# Antibody variants against an SCP2 domain-containing protein

The target was an SCP2 domain-containing protein from Nematocera: MALKSDPVFERIAKRLESIDPANRQVQQIYKFRIQQNGKVVKTWVLDLKAVKLTESDGPAEATLTMEDDIMFALGTGAMPAKEALAQDKLDVEGQVELIFLLEPFIASLKK

The starting antibody Fv, numbered sequentially along each chain, was: VH: QVQLQQWGAGLLKPSETLSLTCAVYGGSSRDVSWSWIRQPPGKGLEWIGEIYPSGYTIYNPSLKSRVTMSVDTSKNQFSLKVSSVTAADTAVYFCARKNLRNSALDVWGKGTTVTVSS VL: QSVLTQPPSASGTPGQRVSISCSGSSSNLGFAFVWWYQQLPGTAPKLLIFLDNKRPSGVPDRFSGSKSGTSASLAISGLRSEDEADYYCAADDDSTDAVVFGTGTKVTVL

All structures and effects on binding described here were computed rather than measured, and however reasonable they look, they remain predictions.

## Round 1

The first change was light A32->D, at a CDR-L1 alanine that made no consistent contact with the target. It was predicted to be deleterious. The variant could not be placed reliably on the target, so no contacts were available to explain the result, and the starting design remained the running best.

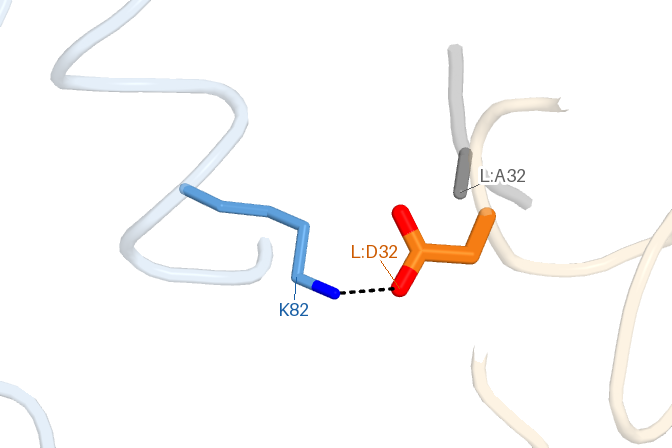
Light A32->D is shown near target K82, with the old side chain in gray, the new one in orange and the target in blue. The close-ups each come from a single predicted structure, whose polar contacts are dashed; the text counts only contacts that most of the models share.

## Round 2

Light D92->Q replaced a CDR-L3 aspartate that formed a salt bridge with target K82. Predicted affinity decreased, and the aspartate stayed. No dependable binding mode emerged, but a likely cause was the loss of charge: glutamine can hydrogen-bond to lysine but cannot form an ion pair with it.

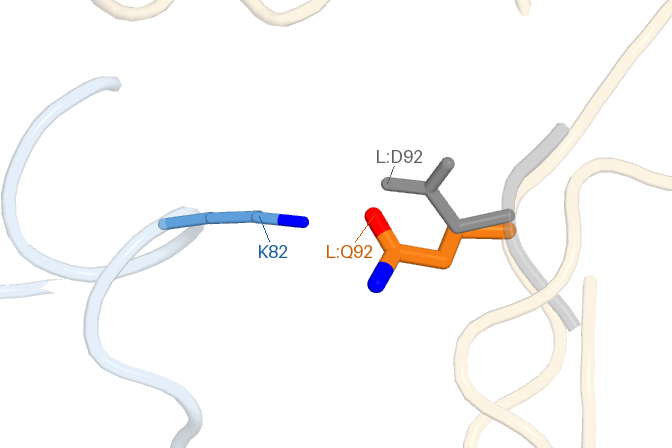
Light D92->Q is shown beside target K82.

## Round 3

Heavy L100->W in CDR-H3 was paired with light L51->Y in CDR-L2. The heavy-chain leucine lay against target E97 and F100, and the light-chain leucine against target A86. The pair scored below the running best and was dropped. Its position on the target was uncertain. Either aromatic ring may have been too bulky for a space that accommodated leucine.

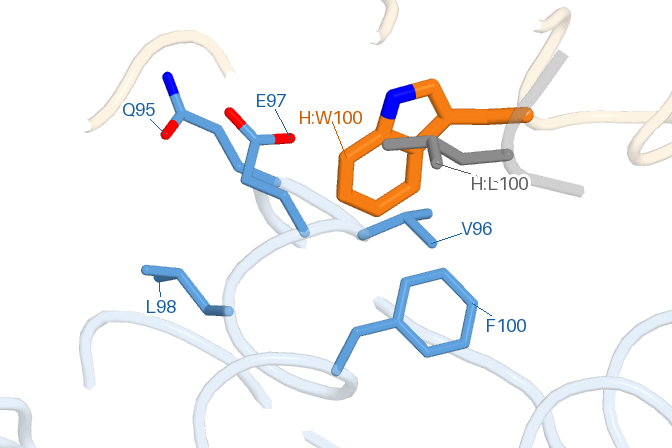
Heavy L100->W is overlaid on the earlier design's pose, with target Q95, V96, E97, L98 and F100.

## Round 4

This round combined heavy D31->N and heavy S103->L. In CDR-H1, D31 touched target V96 and hydrogen-bonded to its backbone, while S103 in CDR-H3 only grazed target K82. The combination was computed to be unfavorable and was set aside. Without a reliable model of the complex, the cost could not be traced to either change.

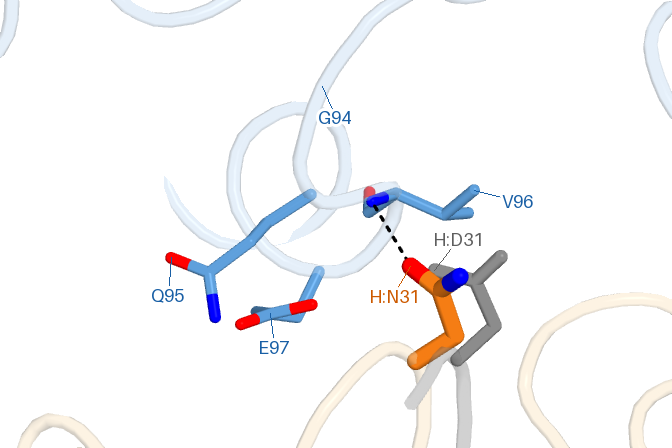
Heavy D31->N is shown with target G94, Q95, V96 and E97.

## Round 5

Heavy R101->F exchanged a CDR-H3 arginine that rested against target L85 and V96. The modelled interaction got weaker, so arginine was retained. The new contacts could not be established. Although both target residues were hydrophobic, a rigid ring may have been a poor substitute for arginine's flexible stem and hydrogen-bonding tip.

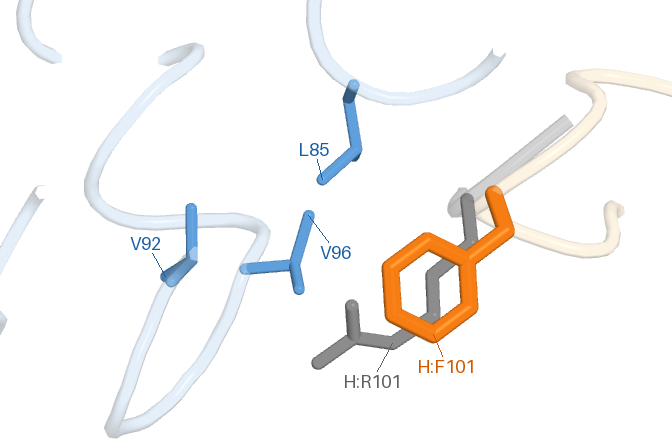
Heavy R101->F is superimposed on the earlier design's pose, with target L85, V92 and V96.

## Round 6

Heavy P53->T and light L29->I were made together. The CDR-H2 proline lightly brushed target E97, and the CDR-L1 leucine had no lasting target contact. Predicted affinity increased, and this variant became the running best. The threonine still only brushed E97, and the isoleucine gained no steady partner, so their contacts did not explain the gain. Either change might have helped by adjusting the shape of its loop.

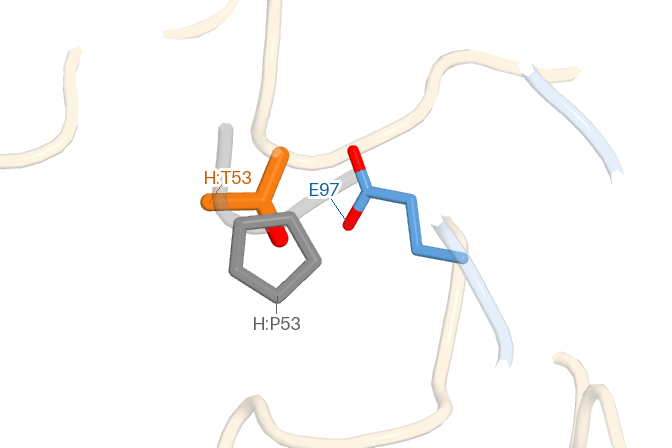
Heavy P53->T is shown beside target E97.

## Round 7

Light A32->D was tried on the new running best, where the alanine again lacked a consistent target contact. The change was computed to be strongly unfavorable and was not kept. No trustworthy placement of the antibody resulted, leaving the cause unclear. Having target K82 nearby was evidently not enough to favor an aspartate in this setting.

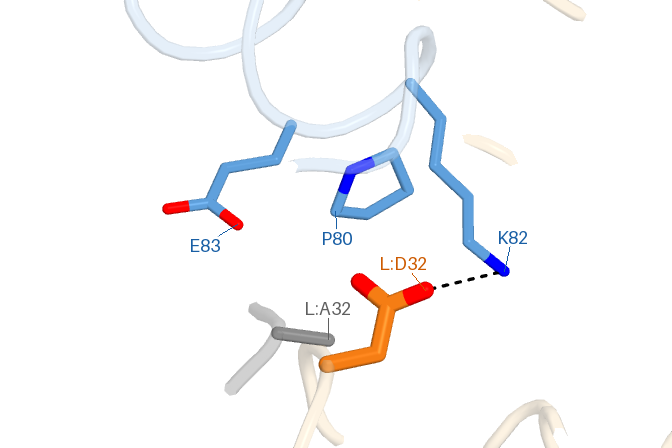
Light A32->D is shown with target P80, K82 and E83.

## Round 8

Light D92->G removed the side chain that paired with the charge of target K82. The variant scored far below the running best, and its binding geometry was unresolved. Glycine may have loosened the loop, but the simplest explanation for both this result and the glutamine result was that the position needed its negative charge.

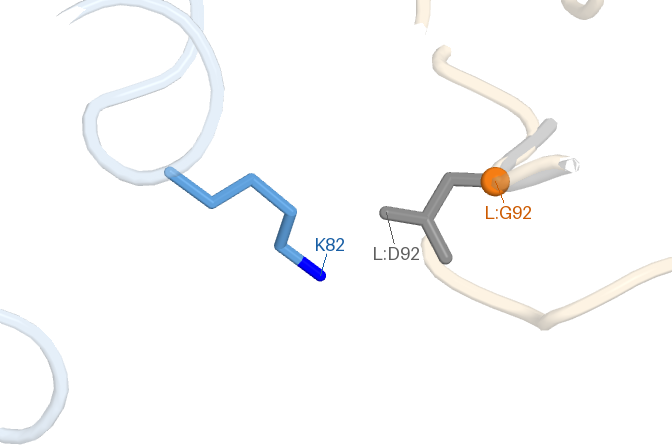
Light D92->G is overlaid on the earlier design's pose, next to target K82.

## Round 9

Heavy R30->Y was combined with light F31->N. The CDR-H1 arginine made glancing contact with target G94 and Q95, and the CDR-L1 phenylalanine sat against target P80. The modelled interaction got much weaker, and neither change was carried forward. The complex was too uncertain to show whether the loss arose in the heavy chain, the light chain or both.

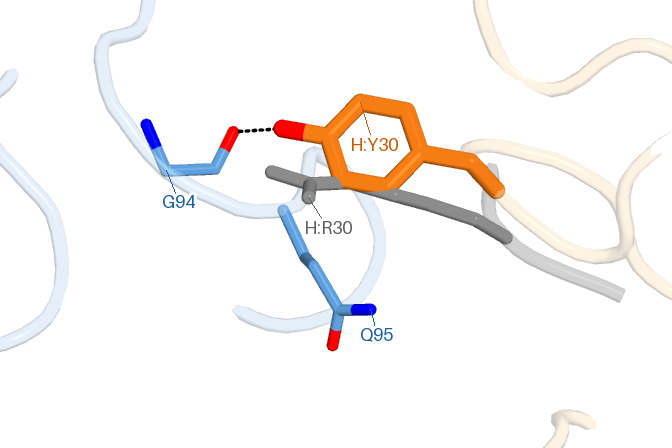
Heavy R30->Y is shown with target G94 and Q95.

## Round 10

Light F31->Y and light F33->Y each added a hydroxyl to a CDR-L1 ring. F31 contacted target P80, while F33 lay along target E83, A86 and Q87. Predicted affinity decreased sharply, leaving the running best unchanged. No reliable arrangement was found. One possibility was that a hydroxyl crowded the interface or became buried without a hydrogen-bond partner.

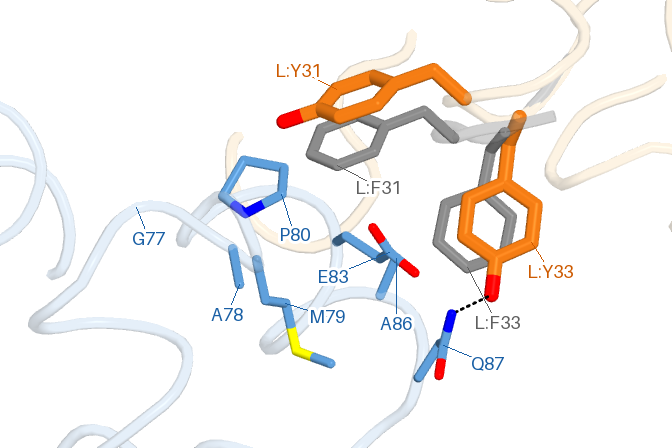
Light F31->Y and light F33->Y are shown with nearby target residues, including P80, E83, A86 and Q87.

## Round 11

Heavy Y52->P and heavy T53->I altered adjacent CDR-H2 positions. The tyrosine pressed against target E97, F100 and L101, whereas the threonine scarcely reached E97. The pair was predicted to be highly deleterious and was discarded. Its contacts could not be assigned. Loss of the broad aromatic surface was a plausible cause, although a loop distorted by proline, or the isoleucine, could also have contributed.

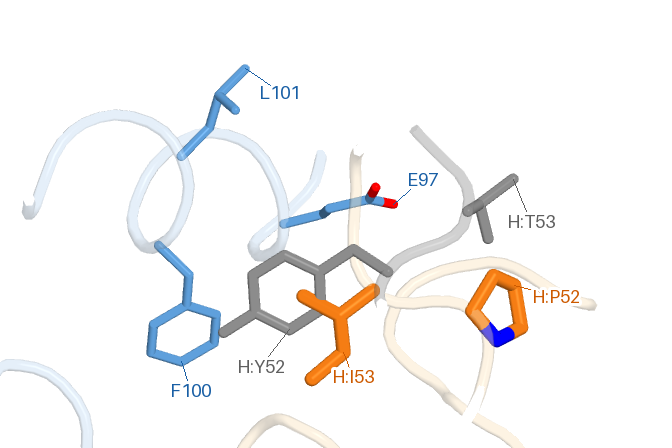
Heavy Y52->P and heavy T53->I are shown with target E97, F100 and L101.

## Round 12

Heavy Y52->E changed only the tyrosine that met target E97, F100 and L101. This variant scored far below the running best and had no well-defined position on the target. Glutamate would probably have been repelled by E97 and covered the hydrophobic residues poorly. Together with round 11, the result suggested that the ring mattered.

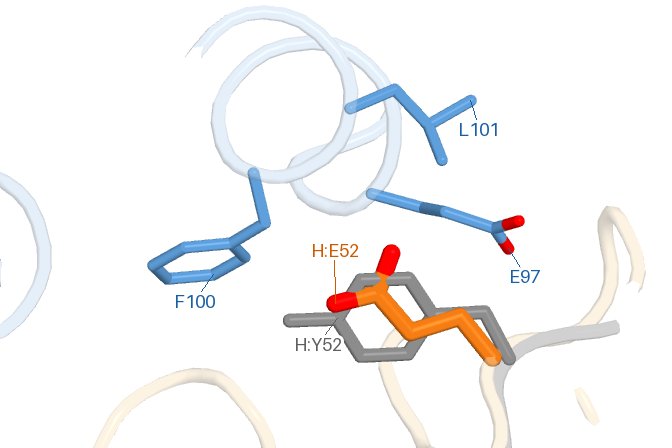
Heavy Y52->E is superimposed on the earlier design's pose, with target E97, F100 and L101.

## Round 13

Heavy N102->R replaced a CDR-H3 asparagine that had no steady partner on the target. The change was predicted to be beneficial and joined the running best.

The arginine made no steady contact either, but the antibody shifted on the target. Heavy R30 gained a salt bridge with target D91 and a hydrogen bond to the backbone of target V92, and heavy Y52 reached target V96. In exchange, heavy D31 lost its hold on V96, and heavy S54 lost a backbone hydrogen bond to target E97. The benefit therefore appeared to be indirect, arising from the rearranged interface.

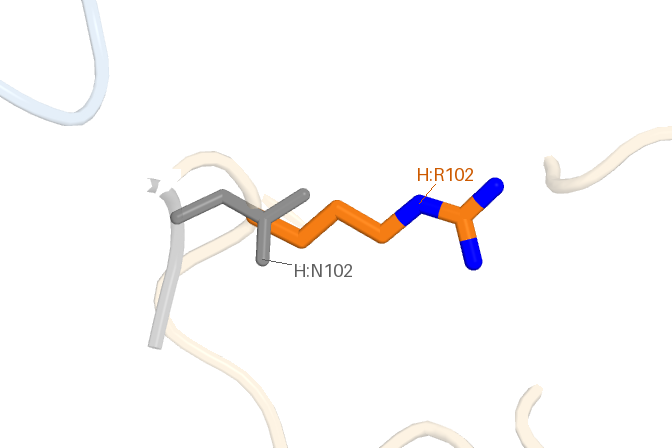
Heavy N102->R is shown with the old binder overlaid on the new pose and no target residue close enough to draw.

## Round 14

Light F31->A was paired with light A32->D. The phenylalanine leaned on target P80, and the alanine had no consistent contact. The modelled interaction got much stronger, and both changes entered the running best.

Light A31 made no steady contact, but light D32 formed a salt bridge with target K82. Heavy K98 no longer sat close to that lysine, which probably relieved a repulsion. Heavy S54 gained contact with target Q95 and light L51 with target A86, while heavy R101 lost a salt bridge with target D91.

On its own, light A32->D had been computed to be unfavorable in rounds 1 and 7. Removing the neighboring ring may have let the aspartate reach K82, or the shift in round 13 may have prepared the site. No variant separated these possibilities or tested light F31->A alone.

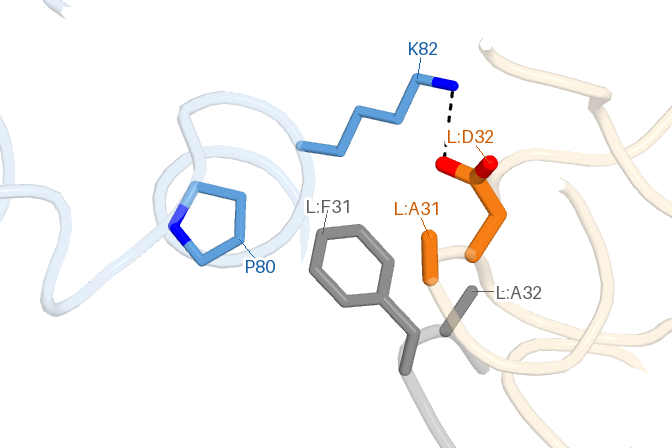
Light F31->A and light A32->D are shown with target P80 and K82.

## Round 15

Heavy L100->Y enlarged the CDR-H3 leucine, which by then rested on target V96. Predicted affinity decreased greatly, and the leucine was kept. The tyrosine still touched V96, but neighboring heavy R101 lost its packing against target L85 and regained the salt bridge with target D91. The larger ring probably displaced the loop, an interpretation consistent with the tryptophan-containing variant of round 3.

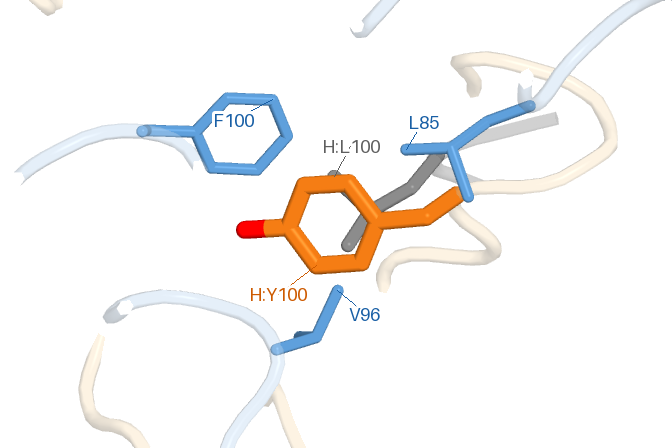
Heavy L100->Y is shown with target L85, V96 and F100.

## The best design and what the predictions favored

The round 14 design was the best overall and scored far above the start. It carried heavy P53->T and N102->R, together with light L29->I, F31->A and A32->D.

Its sequence was: VH: QVQLQQWGAGLLKPSETLSLTCAVYGGSSRDVSWSWIRQPPGKGLEWIGEIYTSGYTIYNPSLKSRVTMSVDTSKNQFSLKVSSVTAADTAVYFCARKNLRRSALDVWGKGTTVTVSS VL: QSVLTQPPSASGTPGQRVSISCSGSSSNIGADFVWWYQQLPGTAPKLLIFLDNKRPSGVPDRFSGSKSGTSASLAISGLRSEDEADYYCAADDDSTDAVVFGTGTKVTVL

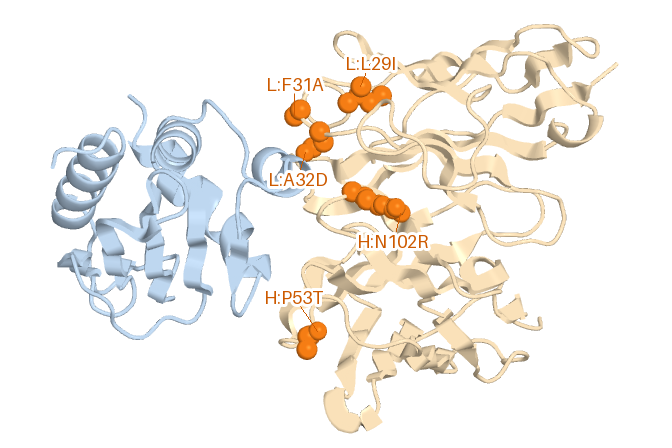
The whole final complex is shown with the target in pale blue, the binder in pale orange and the side chains that differ from the start as orange spheres.

On the light chain, the predictions favored negative charge around target K82, supplied by D32, D92 and D94. Beside this cluster, they favored nonpolar side chains against the target helix, with light F33 covering E83 and A86, and light L51 also meeting A86.

On the heavy chain, they favored arginines that could engage both acidic side chains and exposed backbone. Heavy R30 paired with target D91 and hydrogen-bonded to the backbone of V92. Heavy R101 paired with target D88, lay against L85 and hydrogen-bonded to the backbone of L85 and L90. The target patch of V96, E97 and L101 suited aromatic rings at heavy Y52 and Y56 and a medium-sized aliphatic residue at heavy L100, while the small, polar heavy S54 hydrogen-bonded to E97.

The predictions argued against neutralizing light D92, removing the ring of heavy Y52, or placing aromatic residues at heavy positions 100 and 101. They supported an aspartate at light position 32 only in a design that also had light A31 and heavy R102, so a complementary charge appeared to help only when the surrounding loops let it reach its partner.